The surface that this antibody Fv covers on the exodeoxyribonuclease 7 small subunit is largely helical. Exposed hydrophobic side chains lie among charged and polar ones, and a short loop borders the site.

Target sequence: MRAPKSFEDGMARLETILSQMQSEETTLSESVKLYAEAASLMEYCHAALEKASLQMEEIDAARSEKADPEAEE

Starting Fv sequence: VH: EVQLVQSGAEVKKPGESLKISCKGSGYSFTLGLLGWVRQMPGKGLEWMGMILLVLSETYYSEKFKVQVTISADKSISTAYLQWSSLKASDTAMYYCARELYYDEEIDVYWGQGTLVTVSS VL: DIVMTQTPLSLSVTPGQPASISCRSSQSLVDSRGINELHWYLQKPGQSPQLLIYEASNRASGVPDRFSGSGSGTDFTLKISRVEAEDVGVYYCMQDLELPGTFGQGTKVEIK

Residues are numbered sequentially along each chain, not by an antibody scheme. Every structure and every verdict on binding here comes from computation, not measurement. Each variant is made from the current lead and compared with it, beginning with the starting Fv.

What happens with heavy-chain Leu31Asn and light-chain Glu37Asp? The leucine, in CDR-H1, rests against target Ala39, Ser40 and Glu43, while the glutamate, in CDR-L1, forms a salt bridge with target Lys33.

Result: Predicted binding is about the same, and the current lead stays. The asparagine trades some packing for a hydrogen bond to target Glu43. The aspartate keeps the salt bridge but sits near the like charge of target Glu30, so gains and losses may cancel.

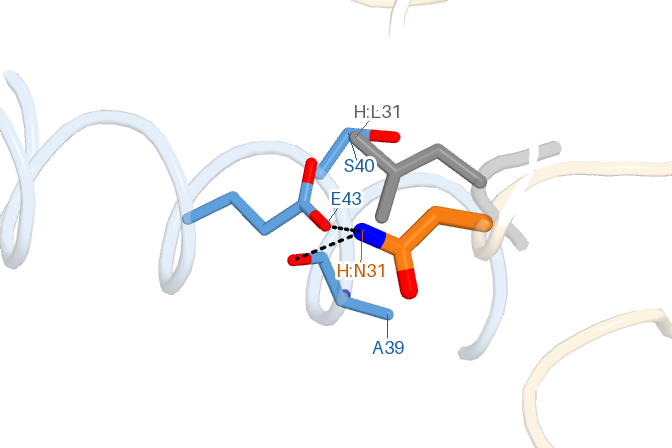
Heavy-chain Leu31Asn, with the old side chain gray, the new one orange, and target Ala39, Ser40 and Glu43 blue. Only one of the repeated predictions is pictured each time, with dashes for its possible hydrogen bonds; the text follows the consensus of the predictions, so the two can differ.

How does heavy-chain Ser28Phe fare with light-chain Asp96Ser and Leu99Tyr? The serine only grazes target Glu43. In CDR-L3, the aspartate pairs with target Lys33 and the leucine lies against target Leu28 and Ser29.

Result: Predicted binding is weaker. The model cannot place this variant reliably, leaving no contacts to interpret. Losing the salt bridge is one plausible cause.

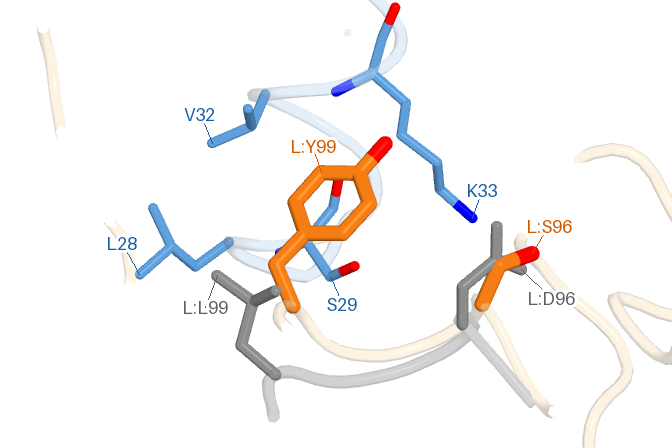
Light-chain Asp96Ser and Leu99Tyr, overlaid on the earlier pose beside target Leu28, Ser29, Val32 and Lys33.

What does light-chain Leu97His do? This CDR-L3 leucine touches target Glu30, and its backbone hydrogen-bonds to target Thr27.

Result: The predicted effect is neutral, and the leucine stays. The histidine's backbone bonds to target Ser29 instead. A position that works through its backbone may depend little on its side chain.

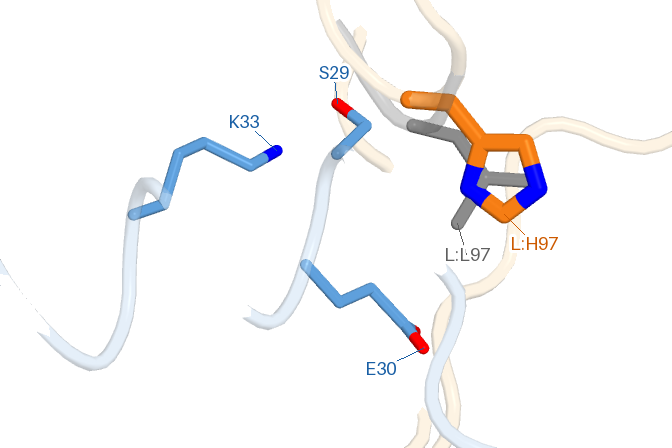
Light-chain Leu97His near target Ser29, Glu30 and Lys33.

What follows from heavy-chain Asp103Leu? This CDR-H3 aspartate has no consistent contact with the target.

Result: Predicted binding is far stronger, and this variant becomes the current lead. The leucine nestles against target Ala3, Pro4 and Arg13, while its backbone hydrogen-bonds to target Glu37. It probably buries nonpolar surface while removing a negative charge near that glutamate.

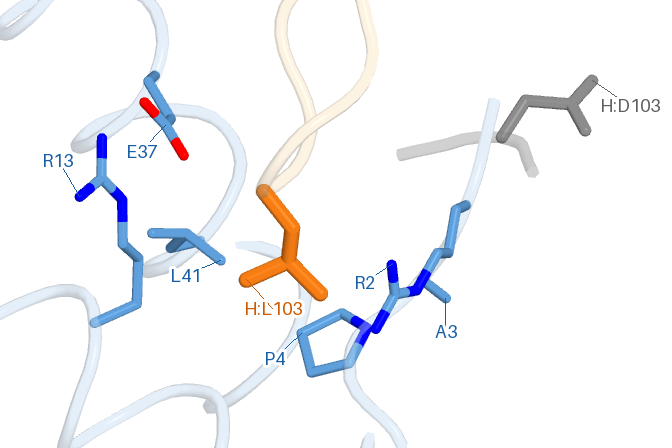
Heavy-chain Asp103Leu near target Ala3, Pro4, Arg13 and Glu37, with the previous binder overlaid on the new pose.

And heavy-chain Tyr102Gln, next door? In the current lead, the tyrosine lies along target Met1 through Pro4 and touches target Ser40.

Result: The modelled interface deteriorates sharply. The glutamine finds no lasting partner, and other heavy-chain contacts with target Met1 and Ala39 disappear. A flexible polar side chain apparently cannot replace the ring's broad surface.

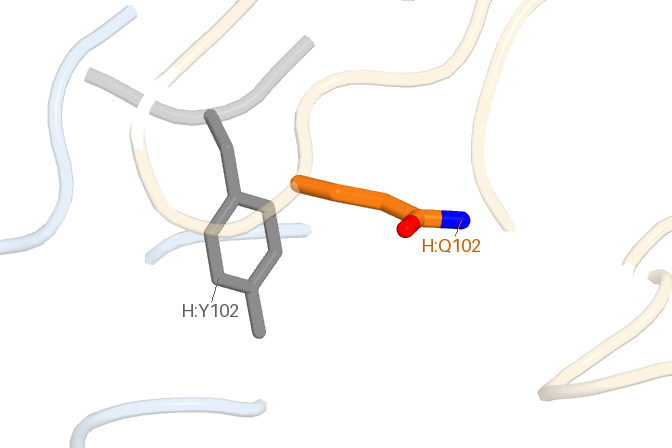
Heavy-chain Tyr102Gln, with the previous binder overlaid on the new pose.

What comes of heavy-chain Leu31Lys and Asp107Gln? The leucine covers target Ala39, Ser40 and Glu43, and the CDR-H3 aspartate hydrogen-bonds to the backbone of target Met1.

Result: This is a much poorer predicted binder, with no dependable placement on the target. Lysine might have been expected to pair with target Glu43, but its effect cannot be separated from the glutamine's.

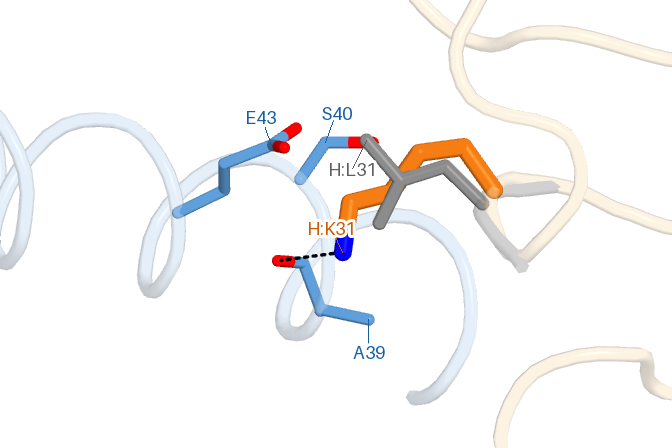
Heavy-chain Leu31Lys beside target Ala39, Ser40 and Glu43.

How do heavy-chain Tyr102Phe and Glu104Gly combine with light-chain Arg33Asn? The tyrosine contacts the target's N-terminus and Ser40, while the glutamate has no regular partner. The CDR-L1 arginine touches target Gln20, close to the like charge of target Arg13.

Result: The modelled interface improves, and all three substitutions enter the current lead. The phenylalanine sits against target Ser40, Leu41 and Tyr44. The glycine backbone hydrogen-bonds to target Glu37, and the asparagine to target Gln20. Ring packing, backbone freedom and reduced repulsion could each contribute.

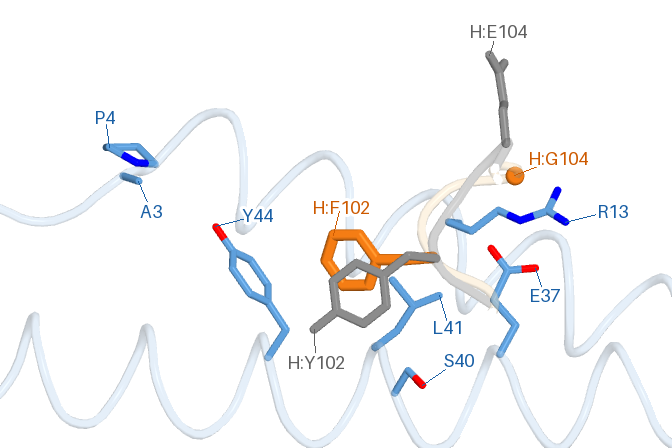
Heavy-chain Tyr102Phe and Glu104Gly near target Glu37, Ser40, Leu41 and Tyr44.

What is the effect of heavy-chain Tyr101Phe? This CDR-H3 tyrosine lies across target Lys33, Ala36 and Glu37.

Result: Predicted binding hardly changes, so the tyrosine is retained. Phenylalanine covers the same residues, suggesting that the hydroxyl adds little.

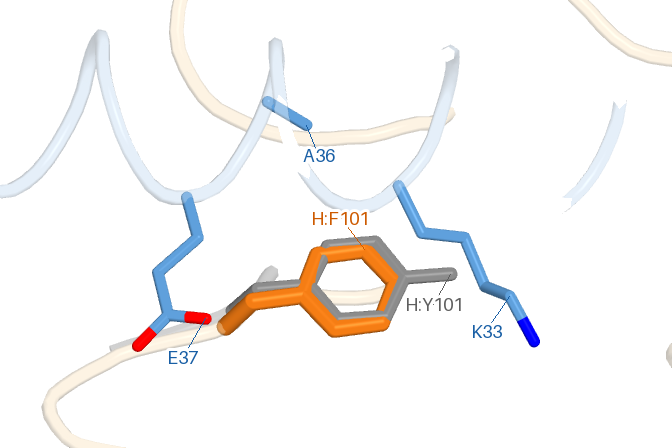
Heavy-chain Tyr101Phe with target Lys33, Ala36 and Glu37.

Where does heavy-chain Tyr59Arg take the design? The CDR-H2 tyrosine leans on target Leu28 and Val32.

Result: The substitution is predicted to weaken binding. Arginine reaches target Leu28 but not Val32, and light-chain Asp96 loses some of its contacts. A charged group probably suits this nonpolar patch less than a ring does.

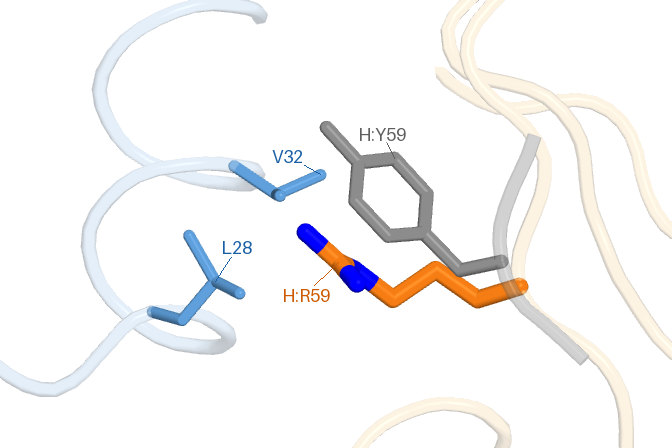
Heavy-chain Tyr59Arg beside target Leu28 and Val32.

What about heavy-chain Leu52Ile? This leucine, also in CDR-H2, meets target Val32 and Ala36.

Result: The predicted effect is strongly negative, and the binding geometry becomes uncertain. No contacts explain it, though isoleucine branches closer to the backbone and may fit poorly against the helix.

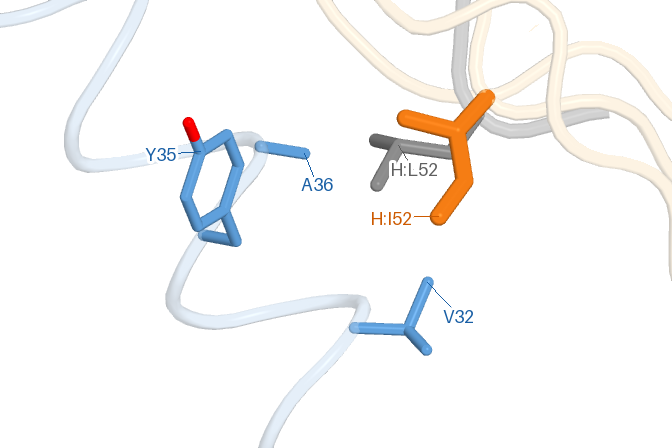
Heavy-chain Leu52Ile, overlaid on the earlier pose beside target Val32, Tyr35 and Ala36.

How does the design respond to light-chain Ser32Gly and Leu99Phe? The CDR-L1 serine touches target Glu25 and hydrogen-bonds to target Thr26 and Glu30. The leucine contacts target Leu28 and Ser29.

Result: Predicted binding is far weaker, and no trustworthy complex emerges. Glycine removes a hydrogen-bonding hydroxyl and phenylalanine may crowd the site, so either could be responsible.

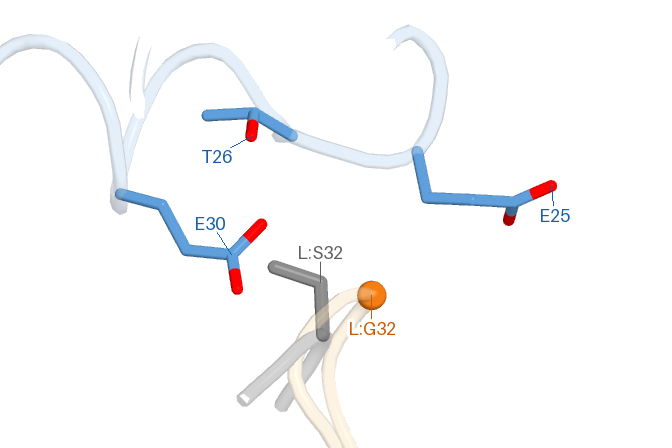
Light-chain Ser32Gly near target Glu25, Thr26 and Glu30.

What do heavy-chain Glu99Thr and light-chain Asn33Phe do together? The CDR-H3 glutamate has no persistent target contact, and the asparagine hydrogen-bonds to target Gln20.

Result: This variant is a better predicted binder and becomes the current lead. The phenylalanine spreads over target Gln20, Thr26, Glu30 and Leu34, and heavy-chain Glu105 gains a salt bridge with target Arg2. Broader packing is a likely reason, though the threonine, itself without a steady partner, could help indirectly.

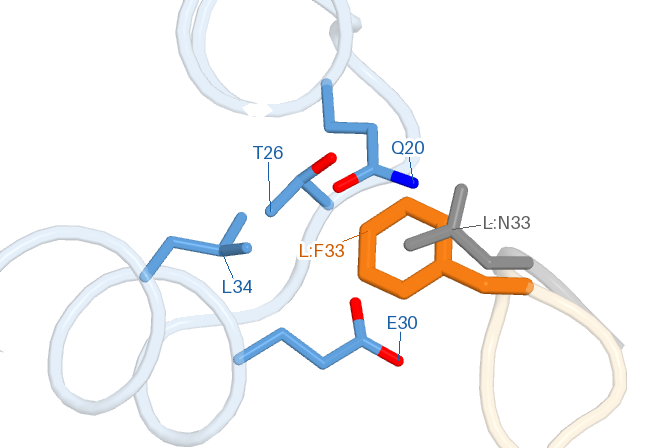
Light-chain Asn33Phe with target Gln20, Thr26, Glu30 and Leu34.

What if heavy-chain Leu103Arg accompanies light-chain Ser32His and Glu98Tyr? The leucine now sits among target Lys5, Asp9, Arg13 and Leu41. The serine hydrogen-bonds to target Glu25 and Glu30, and the glutamate brushes target Ser29.

Result: The combination is predicted to weaken binding greatly. The arginine touches only target Ala3, and the backbone bond to target Glu37 is gone. The histidine preserves the serine's bonds, while the tyrosine makes no stable contact. This points to the arginine without isolating it.

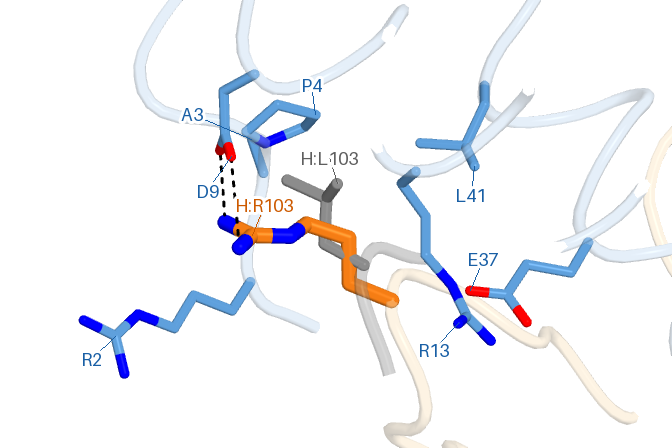
Heavy-chain Leu103Arg near target Ala3, Asp9, Arg13, Glu37 and Leu41.

How does heavy-chain Leu31Asn behave alongside light-chain Glu37Gln? The leucine still meets target Ala39, Ser40 and Glu43, and the glutamate still pairs with target Lys33.

Result: The modelled interface holds about level, and neither substitution is kept. The asparagine hydrogen-bonds to target Glu43 and the glutamine to target Lys33, perhaps compensating for lost packing and charge pairing.

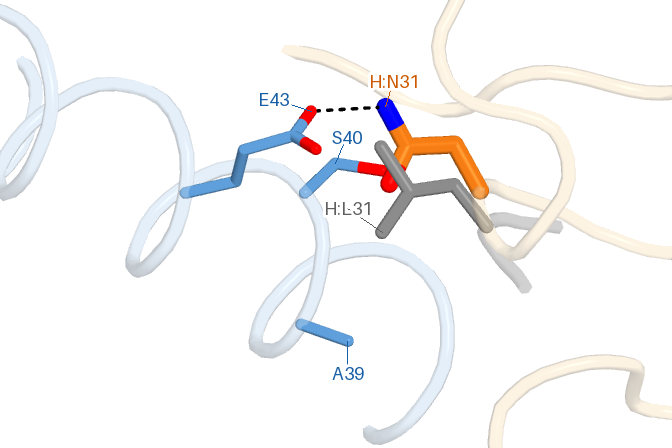
Heavy-chain Leu31Asn beside target Ala39, Ser40 and Glu43.

What does heavy-chain Tyr101Gly bring? The tyrosine ring spans target Lys33, Ala36 and Glu37.

Result: Predicted binding is much weaker. Glycine scarcely reaches the target, and heavy-chain Phe102 and Leu103 both lose target Lys5. Since phenylalanine is tolerated here, the ring seems to matter, both for packing and perhaps for positioning the loop.

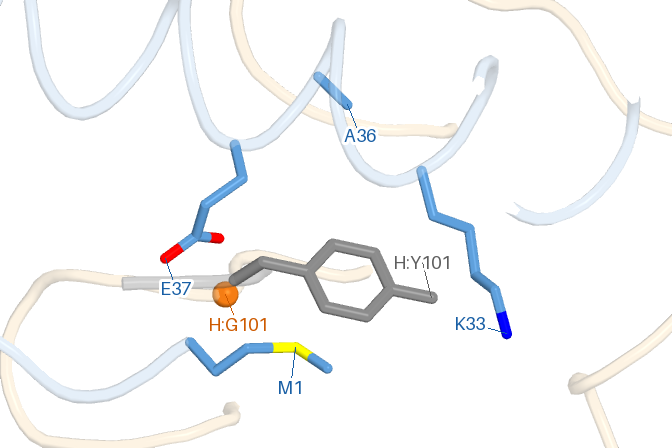
Heavy-chain Tyr101Gly with target Met1, Lys33, Ala36 and Glu37.

How do heavy-chain Ser28Tyr and Leu103Thr fare with light-chain Asp31Lys? The serine hydrogen-bonds to target Glu43, and the leucine contacts target Lys5, Asp9, Arg13 and Leu41. The aspartate touches target Glu30 despite their like charges.

Result: The modelled interface deteriorates greatly. The tyrosine keeps the hydrogen bond, but the lysine forms no salt bridge with target Glu30. The threonine retains the backbone bond to target Glu37 yet packs only against target Pro4. Losing the leucine's reach is a plausible cause, though the other substitutions may share the blame.

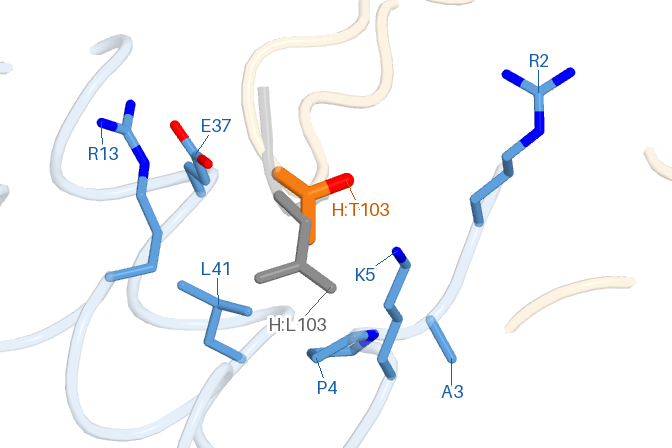
Heavy-chain Leu103Thr near target Pro4, Lys5, Arg13, Glu37 and Leu41.

What happens with light-chain Glu98Thr? This CDR-L3 glutamate makes only glancing contact with target Ser29.

Result: Predicted binding is essentially unchanged, and the current lead stands. Threonine is just as peripheral, which probably explains the tolerance.

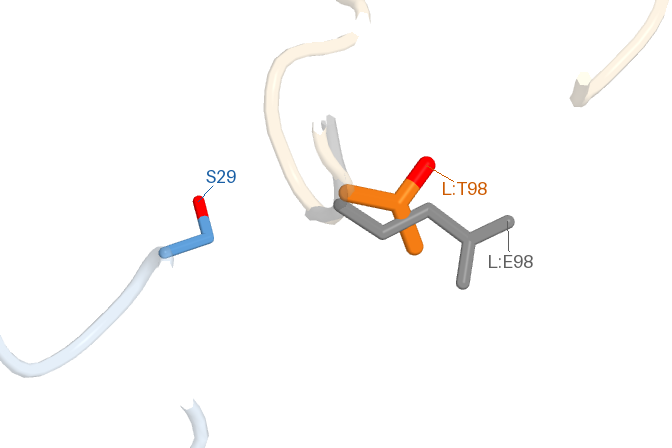
Light-chain Glu98Thr beside target Ser29.

The best design overall carries heavy-chain Glu99Thr, Tyr102Phe, Asp103Leu and Glu104Gly, plus light-chain Arg33Phe, reached by way of asparagine. Its predicted binding is far stronger than that of the starting Fv, and its interface is modelled with confidence.

Final Fv sequence: VH: EVQLVQSGAEVKKPGESLKISCKGSGYSFTLGLLGWVRQMPGKGLEWMGMILLVLSETYYSEKFKVQVTISADKSISTAYLQWSSLKASDTAMYYCARTLYFLGEIDVYWGQGTLVTVSS VL: DIVMTQTPLSLSVTPGQPASISCRSSQSLVDSFGINELHWYLQKPGQSPQLLIYEASNRASGVPDRFSGSGSGTDFTLKISRVEAEDVGVYYCMQDLELPGTFGQGTKVEIK

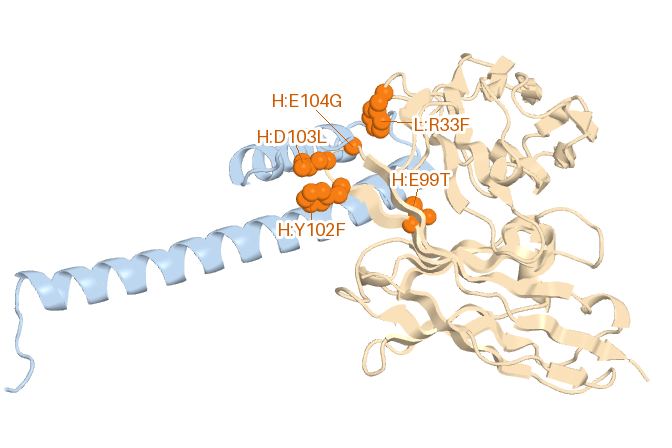
The whole final complex, with the target pale blue, the binder pale orange and the side chains that differ from the start as orange spheres.

Against this target, the predictions favor a hydrophobic CDR-H3, with aromatic rings at heavy-chain positions 101 and 102 and leucine at 103, the only substitution to improve predicted binding when made alone. The loop's backbone supplies hydrogen bonds to target Glu37. Over the nonpolar patch around target Val32, they favor heavy-chain Leu52 and Tyr59. The preferred design also sets light-chain Phe33 against target Gln20 and Leu34, bonds light-chain Ser32 to target Glu30, and pairs light-chain Asp96 with target Lys33, although these positions are tested only in combinations. Heavy-chain position 31 appears to accept asparagine, and light-chain positions 37, 97 and 98 allow some variation.

The predictions argue against removing the CDR-H3 rings, or placing isoleucine at heavy-chain position 52 or arginine at 59. With less certainty, they also disfavor arginine or threonine at heavy-chain position 103 and aromatic bulk at light-chain position 99.